User: The target is a bacterial DUF1905 domain-containing protein: MEWVFDGEIFEWRGPAPFFFVAMPESDSAELKDEARSLIYWGQIPVHVVIGDTAFRTALFPKNGRYLVPLKDAVRSAAGIGEGDLITVALRPAWPSDDAPG
The starting binder is an antibody Fv: VH: EVQLVESGPALVKPTQTLTLTCSFSGFSLSTDPVNASWIRQPPGKALEWLALILDYEGKEYITYSSSLKTRLTISKDTSKSQVVLTMTNMDPVDTATYYCARIPGDNPFSLALFPLWGRGTLVTVSS VL: QPVLTQPPSASGTPGQRVTISCSGSSSNIGSNDVSWYQQVPGTAPKLLIYGNNYRPSGVPDRFSGSKSATSASLAISGLQSEDEADYYCAAWDDDKDNPIVFGGGTKLTVL

Predicted complex (target, then binder):
Amino acid sequence: MEWVFDGEIFEWRGPAPFFFVAMPESDSAELKDEARSLIYWGQIPVHVVIGDTAFRTALFPKNGRYLVPLKDAVRSAAGIGEGDLITVALRPAWPSDDAPG
Amino acid sequence: EVQLVESGPALVKPTQTLTLTCSFSGFSLSTDPVNASWIRQPPGKALEWLALILDYEGKEYITYSSSLKTRLTISKDTSKSQVVLTMTNMDPVDTATYYCARIPGDNPFSLALFPLWGRGTLVTVSS
Amino acid sequence: QPVLTQPPSASGTPGQRVTISCSGSSSNIGSNDVSWYQQVPGTAPKLLIYGNNYRPSGVPDRFSGSKSATSASLAISGLQSEDEADYYCAAWDDDKDNPIVFGGGTKLTVL
């Protein structure tokens, strides 16, 4: 199952400058139920695609929404930054029975 | 298994500078794993956060408690897997157990998430 | 003074359910996740709850957390004598001058 949504990139300036795009609340609840067995330290491992850039990350729950972290390498490769409205496609990173690393 | 051990003097005189070291040990510490926070606890009182040091995306980030920031310096010595806290102008009210705690470096919510603590070291400030 | 407010004490008998409250503001609990720590006297704090309601591996499922608005609660069901300890809540605060805040602690007595 795959989720597709639009979001605006924002900065959360905590101990370091972190950048995110937030999954809609309803999509987040649906993903949580579907990927419950993958939750590790509150996080869900996912495969993400933005434009032509594909990457793997973990989603972080905050205030009923999952946040997609956008590290510098991803932002540079996709040509995106704070304030940009982007379309995100993601799916849980299920373990494969026979996947080589 | 990763372990944190605090070390430093048990007794410090007023006005002296306190230096505390948090040593990380365990597997896979040869690459930048020494992200830490310092927290203190005066006898019978609440926990008080002091400082943190974090490497993120090739940059070092440091934050100090605002009430103490002019007295605090935090640094890391990656060659020794150590984080060092220096606190100047010690006063008897600074008597406390000082803890270091690990911060998972790539989790943006790790600041309120200290999964691993040292056992603490009591520092008494007295004439 | 701790930024987060907890009752200074709580008590219960074995088998009971006890709750410990943690009251904050919009800049901390209202905007950020809550962690809970157990501290047995003479020992370092131990993480019990993170992300408002997640348990680390090894923490019994009788410990649970919740958050509503600017308040958080730790619940201990099936209270046991070894649960006698001090309990602290903590959160990130959006105030960059003091970004990590703790509660004053609650001493839990098991009668």
């Amino acid at each position: 199952m795959e989720w597709v949504f639009d979001g605006e990139i924002f900065e959360w300036r905590g101990p370091a400058p972190f950048f995110f795009v937030a999954m809609p609340e309803s999509d987040s609840a649906e993903l949580k139920d579907e990927a419950r067995s993958l939750i590790y330290w509150g996080q869900i491992p996912v495969h993400v695609v933005i434009g032509d850039t594909a990457f793997r990350t973990a989603l972080f729950p905050k205030n009923g929404r999952y946040l997609v972290p956008l590290k510098d390498a991803v932002r540079s490769a996709a040509g995106i930054g704070e304030g940009d409205l982007i379309t995100v496609a993601l799916r849980p990173a299920w373990p494969s029975d026979d996947a080589p690393g | 298994e990763v372990q944190l051990v605090e070390s430093g003097p048990a007794l410090v005189k007023p006005t002296q500078t306190l230096t505390l070291t948090c040593s990380f040990s365990g597997f896979s510490l040869s690459t930048d794993p020494v992200n830490a926070s310092w927290i203190r606890q005066p006898p019978g009182k609440a926990l008080e956060w002091l400082a943190l040091i974090l490497d993120y995306e090739g940059k070092e980030y440091i934050t100090y408690s605002s009430s103490l920031k002019t007295r605090l310096t935090i640094s890391k010595d990656t060659s020794k897997s150590q984080v060092v806290l220096t606190m100047t102008n010690m006063d008897p009210v600074d008597t406390a157990t000082y803890y270091c705690a690990r911060i998972p470096g790539d989790n943006p919510f790790s600041l309120a998430l200290f999964p691993l603590w040292g056992r603490g070291t009591l520092v008494t400030v007295s004439s | 003074q701790p930024v987060l407010t907890q009752p200074p004490s709580a008590s219960g008998t074995p088998g009971q359910r006890v709750t410990i409250s943690c009251s904050g503001s919009s800049s901390n609990i209202g905007s950020n996740d809550v962690s809970w720590y157990q501290q047995v006297p003479g020992t370092a704090p131990k993480l019990l709850i993170y992300g408002n309601n997640y348990r680390p591996s090894g923490v019994p499922d009788r410990f649970s957390g919740s958050k509503s608005a600017t308040s958080a609660s730790l619940a201990i069901s099936g209270l046991q004598s070894e649960d006698e300890a001090d309990y602290y809540c903590a959160a990130w605060d959006d105030d960059k001058d003091n970004p990590i805040v703790f509660g004053g602690g609650t001493k839990l007595t098991v009668l």
Where do they meet?

Model: The heavy chain (HC) covers the target's Pro15 to Phe18 stretch, Phe60, Lys71 and Asp72. The light chain (LC) meets Gly42 and Pro61, and both chains reach Trp12, Trp41 and Lys62. Binder residues carry HC or LC and are numbered sequentially along each chain; unlabelled residues are the target's. All structures and binding effects here are model predictions, not experimental findings. Each mutant is compared with the parent sequence, the best design up to that point.

User: What do LC D33V and LC W92F do?

Model: LC Asp33 grazes Pro61 and Lys62, while LC Trp92 rests on Trp12 and Pro15. The mutant is predicted to bind more tightly and becomes the parent sequence. The phenylalanine keeps both partners, and the valine brushes Pro61. LC Tyr54 also gains Ile39, and LC Asp94 forms a salt bridge with Lys62. Removing one aspartate may free that lysine for another, though neither mutation is tested alone.

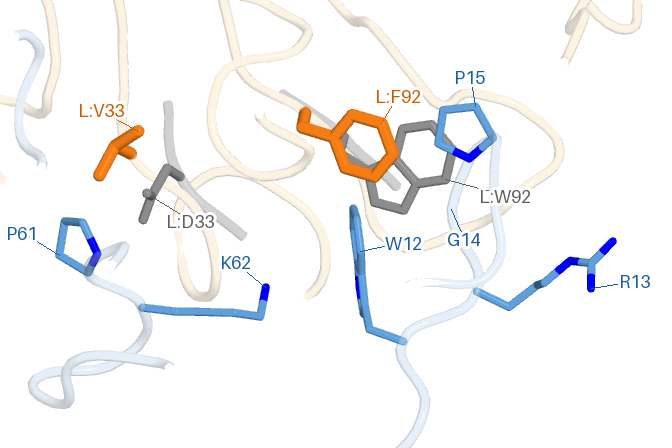
LC W92F and D33V near Trp12, Pro15, Pro61 and Lys62, with old side chains gray, new ones orange and target residues blue. In every panel, a dashed line is a polar contact in that particular model; a bond that most other predictions lack is treated as absent in the text.

User: And HC Y61M with LC S31D?

Model: HC Tyr61 lies against Pro15, Ala16 and Pro17; LC Ser31 only skims Lys62 and Asn63. Predicted affinity is lower. The methionine touches Ala16 and Phe18, and the aspartate makes a backbone hydrogen bond with Asn63. However, HC Leu52 and HC Leu54 lose Pro15, and HC Glu57 sits near the like-charged Asp72. A flat ring may suit this proline-rich stretch better than a flexible chain.

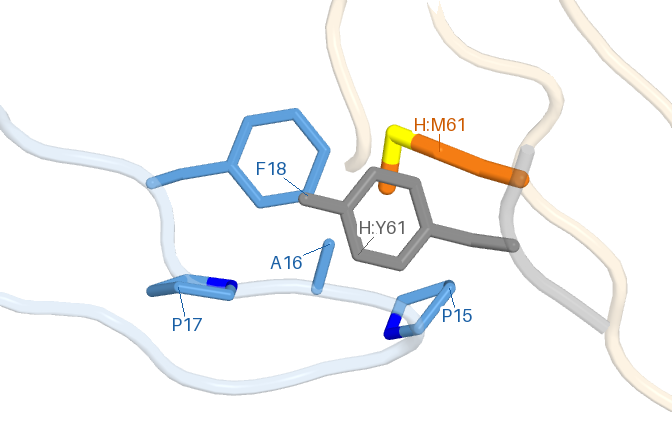
HC Y61M beside Pro15, Ala16, Pro17 and Phe18.

User: How about HC E57D and LC G30A?

Model: HC Glu57 contacts Lys71 and Asp72, hydrogen bonding to the latter's backbone. LC Gly30 hardly reaches Asn63. The prediction is essentially unchanged, so the parent sequence stays. Both replacements keep those contacts, suggesting that the shorter acid still reaches far enough.

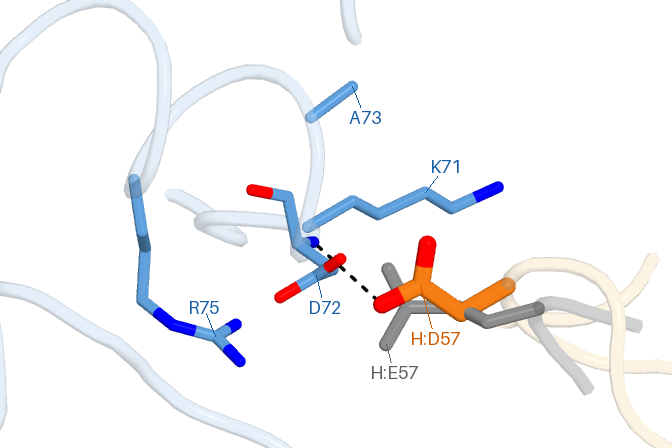
HC E57D next to Lys71 and Asp72.

User: What happens with LC D94T?

Model: LC Asp94 holds the salt bridge to Lys62. This mutation is predicted to impair binding. Threonine settles against Trp12 instead, and HC Leu54 loses Pro15. The small new contact probably cannot repay the lost charge pair.

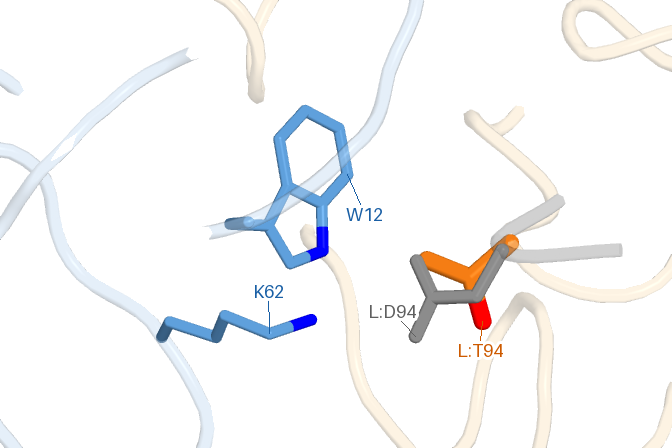
LC D94T with Trp12 and Lys62.

User: What about HC Y56F plus LC D93N?

Model: HC Tyr56 packs against Ala16 and Phe18, while LC Asp93 has no lasting target contact. The pair comes out behind in the prediction. Phenylalanine keeps the same partners and asparagine finds none, but HC Pro108 loses Phe60. These contacts do not reveal whether the missing hydroxyl or the missing charge matters.

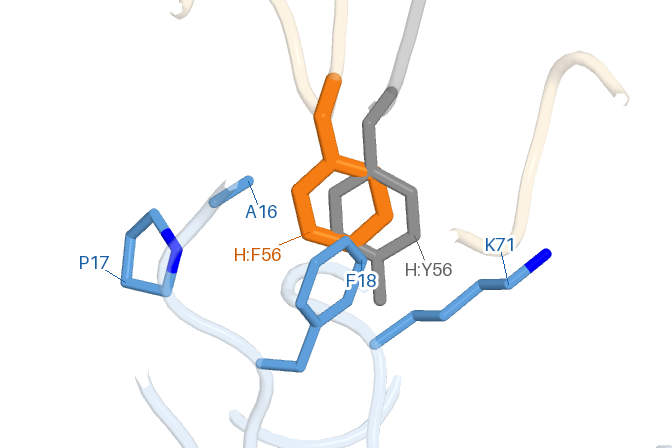
HC Y56F among Ala16, Pro17, Phe18 and Lys71.

User: How does HC D106M with LC Y50D fare?

Model: HC Asp106 forms a salt bridge with Lys71, and the framework residue LC Tyr50 leans on Trp41. This mutant is less likely to bind, by the model. Methionine only grazes Phe18 and Phe60. The new aspartate still touches Trp41 and hydrogen bonds to the Gly42 backbone. Losing either the charge pair or the ring against tryptophan could explain the drop.

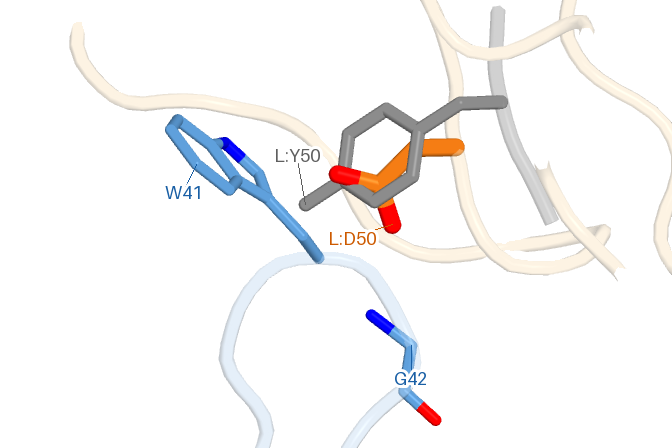
LC Y50D beside Trp41 and Gly42.

User: And LC D95S?

Model: LC Asp95 has no steady partner on the target. Predicted affinity stays about level, and the mutation is not kept. Serine makes no steady contact either, so this charge appears dispensable, unlike that of neighbouring LC Asp94.

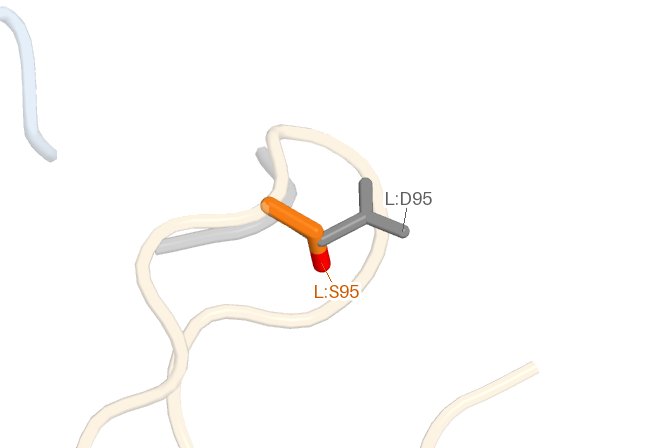
LC D95S, with no target residue close enough to draw.

User: What does HC F109E do?

Model: HC Phe109 lies across Phe60, Pro61 and Lys62. The mutant is predicted to bind more weakly. Glutamate retains only Phe60, and HC Leu54 loses Pro15. It forms no salt bridge with Lys62, so its charge probably sits uncompensated against a nonpolar surface.

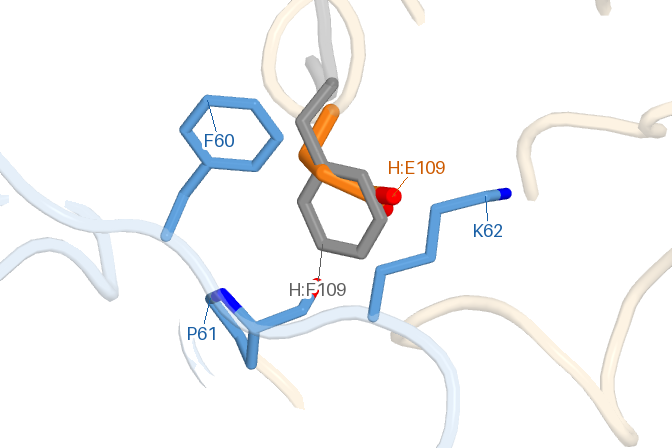
HC F109E near Phe60, Pro61 and Lys62.

User: And HC F109D together with LC F92G?

Model: These replace the ring on Phe60, Pro61 and Lys62, and the ring on Trp12 and Pro15. Together they are predicted to impair binding. Aspartate just brushes Phe60 and Pro61, glycine holds no steady contact, and HC Pro115 loses Trp41. Stripping hydrophobic packing from both patches is the likely cost, though the shares cannot be separated.

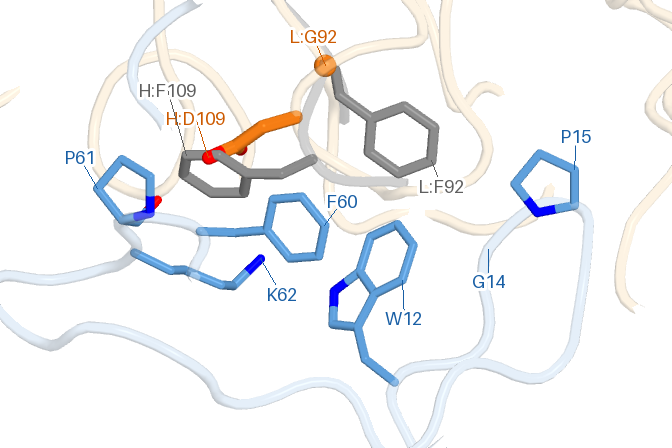
HC F109D and LC F92G with Trp12, Pro15, Phe60, Pro61 and Lys62.

User: What if HC Y56F is paired with LC Y50P?

Model: HC Tyr56 touches Ala16 and Phe18, and LC Tyr50 touches Trp41. Predicted affinity is lower. Both replacements keep those partners, but LC Leu47 loses Trp41 and HC Pro108 loses Phe60. The latter loss occurs in both HC Y56F mutants, hinting at an indirect role for the hydroxyl. Proline could also distort the framework strand.

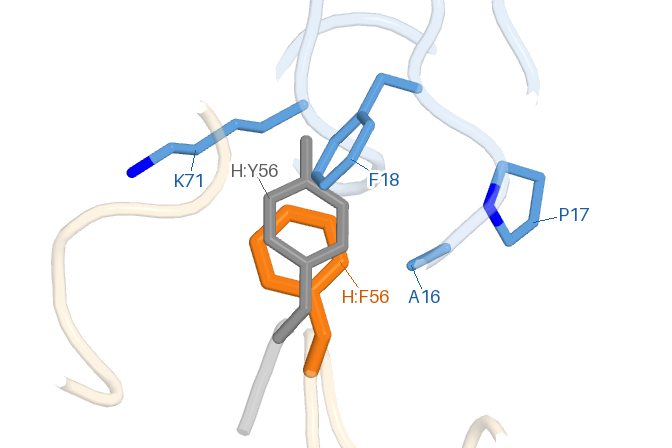
HC Y56F alongside Ala16, Pro17, Phe18 and Lys71.

User: What about LC S31I and LC N32S?

Model: LC Ser31 lightly touches Lys62 and Asn63, and LC Asn32 hydrogen bonds to Lys62. This mutant is far less likely to bind, by the model. No reliable bound arrangement emerges, so new contacts cannot be read. Perhaps serine is too short for that hydrogen bond, or isoleucine crowds a polar spot.

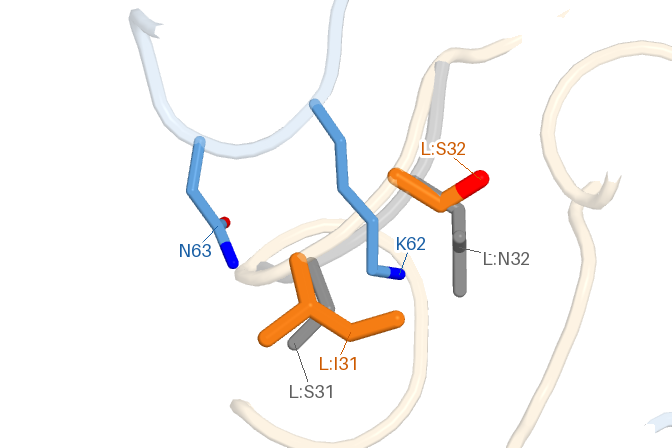
LC S31I and N32S near Lys62 and Asn63, with the mutant overlaid on the parent sequence's pose.

User: How does HC F109P do?

Model: It removes the ring lying on Phe60, Pro61 and Lys62. The mutant comes out ahead in the prediction and becomes the parent sequence. Proline packs against Phe18 instead, and the loop's contacts shift. HC Asn107 trades Phe60 for hydrogen bonds to Thr57 and Lys71, and the HC Pro108 backbone bonds to Gln43. This comes despite losing the HC Asp106 salt bridge and the HC Tyr61 contact with Pro15. Proline probably stiffens the loop in a fitting shape while staying nonpolar, unlike the acids tried here.

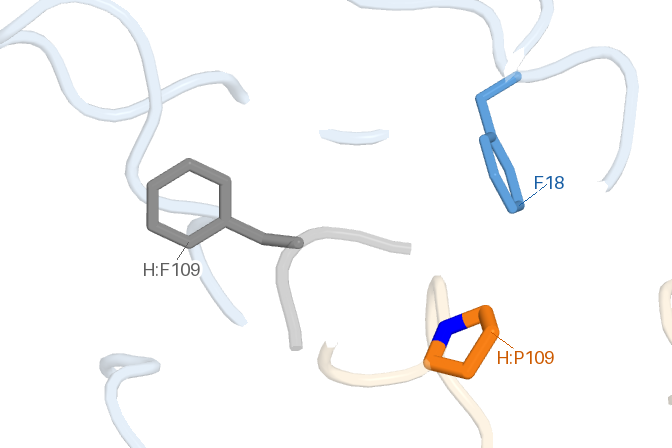
HC F109P beside Phe18, with the earlier binder overlaid on the new pose.

User: And LC K96L?

Model: LC Lys96 makes no stable target contact. The mutant is about as likely to bind, by the model, and is not carried forward. Leucine reaches Gly14, while HC Asn107 loses its hydrogen bond to Lys71. A glycine probably offers little surface to bury.

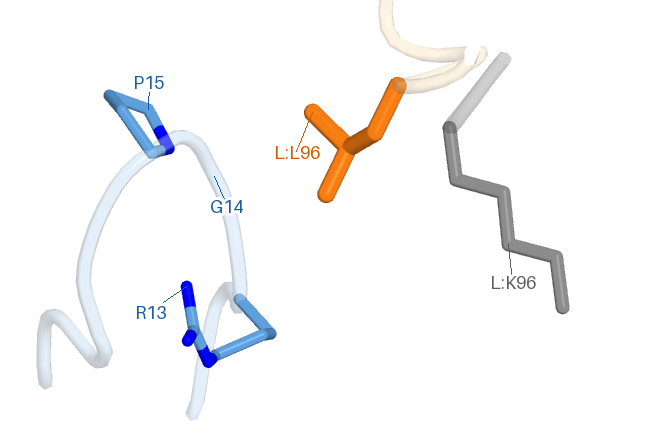
LC K96L near Arg13, Gly14 and Pro15.

User: What does HC D55Y do?

Model: HC Asp55 has no lasting contact with the target. The mutant is predicted to bind more weakly. Tyrosine finds no partner either, yet HC Asn107 loses its bond to Lys71, HC Ser110 its bond to the Trp41 backbone, and HC Leu111 its packing on Trp12. The aspartate may help organize the binder's own loops.

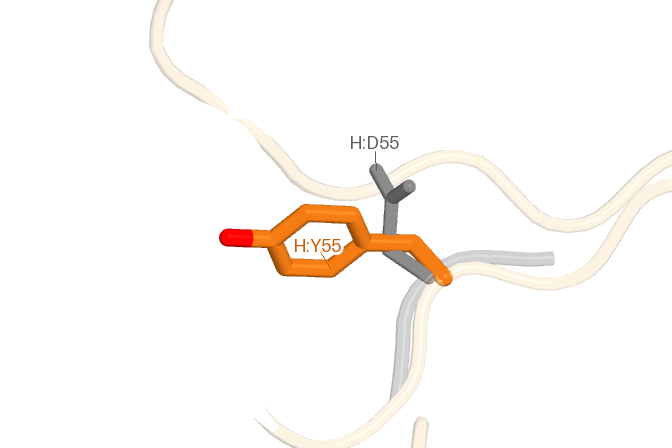
HC D55Y, with no target residue within drawing range.

User: How about LC N53D with LC I100V?

Model: LC Asn53 just reaches Lys32, and LC Ile100 has no steady target contact. Predicted affinity is higher, and both mutations join the parent sequence. The aspartate forms salt bridges with Lys32 and Arg36, and LC Tyr54 gains packing on Arg36, although HC Asn107 loses its bond to Lys71. Valine stays clear of the target. Charge pairing with this basic helix is the likelier cause, but it is not isolated.

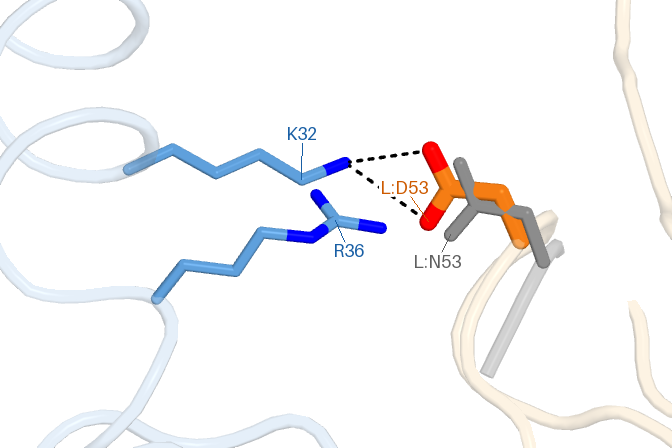
LC N53D facing Lys32 and Arg36.

User: Which design is best overall?

Model: The one carrying HC F109P and LC D33V, N53D, W92F and I100V. Its interface is modelled with confidence, and it is predicted to bind far more tightly than the start: VH: EVQLVESGPALVKPTQTLTLTCSFSGFSLSTDPVNASWIRQPPGKALEWLALILDYEGKEYITYSSSLKTRLTISKDTSKSQVVLTMTNMDPVDTATYYCARIPGDNPPSLALFPLWGRGTLVTVSS VL: QPVLTQPPSASGTPGQRVTISCSGSSSNIGSNVVSWYQQVPGTAPKLLIYGNDYRPSGVPDRFSGSKSATSASLAISGLQSEDEADYYCAAFDDDKDNPVVFGGGTKLTVL

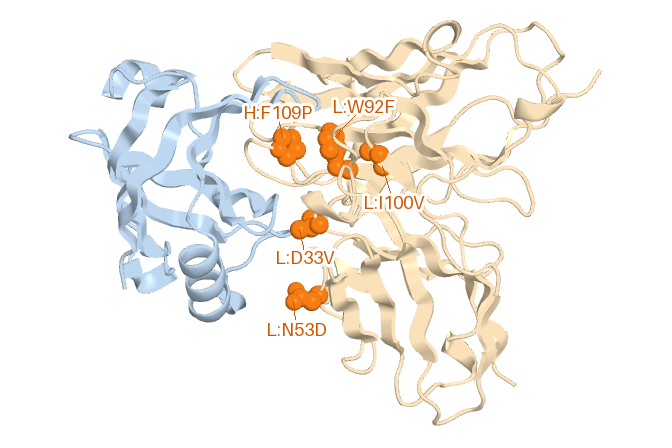
The whole final complex, with the target pale blue, the binder pale orange and side chains that differ from the start as orange spheres.

User: What does this target want from a binder?

Model: The predictions favor nonpolar cover for its exposed rings. LC Phe92 and HC Leu111 meet Trp12 and Pro15, HC Tyr56 and HC Tyr61 line the Ala16 to Phe18 stretch, and LC Tyr50 joins leucines and prolines from both chains around Trp41. HC Pro108 and HC Pro109 sit against Phe18, with the former also reaching Phe20, Phe60 and Pro69.

They also favor well-placed polar partners: an acid at LC 53 for Lys32 and Arg36, an acid at LC 94 and asparagine at LC 32 for Lys62, and either acid at HC 57 for the Asp72 backbone. LC 95 and LC 96 tolerate the changes tried.

They disfavor acids at HC 109, removing the LC 94 charge, tyrosine at HC 55 and, most strongly, LC S31I with N32S. Replacing the interface tyrosines or cutting LC 92 to glycine also looks unfavorable, though that evidence comes only from paired mutations.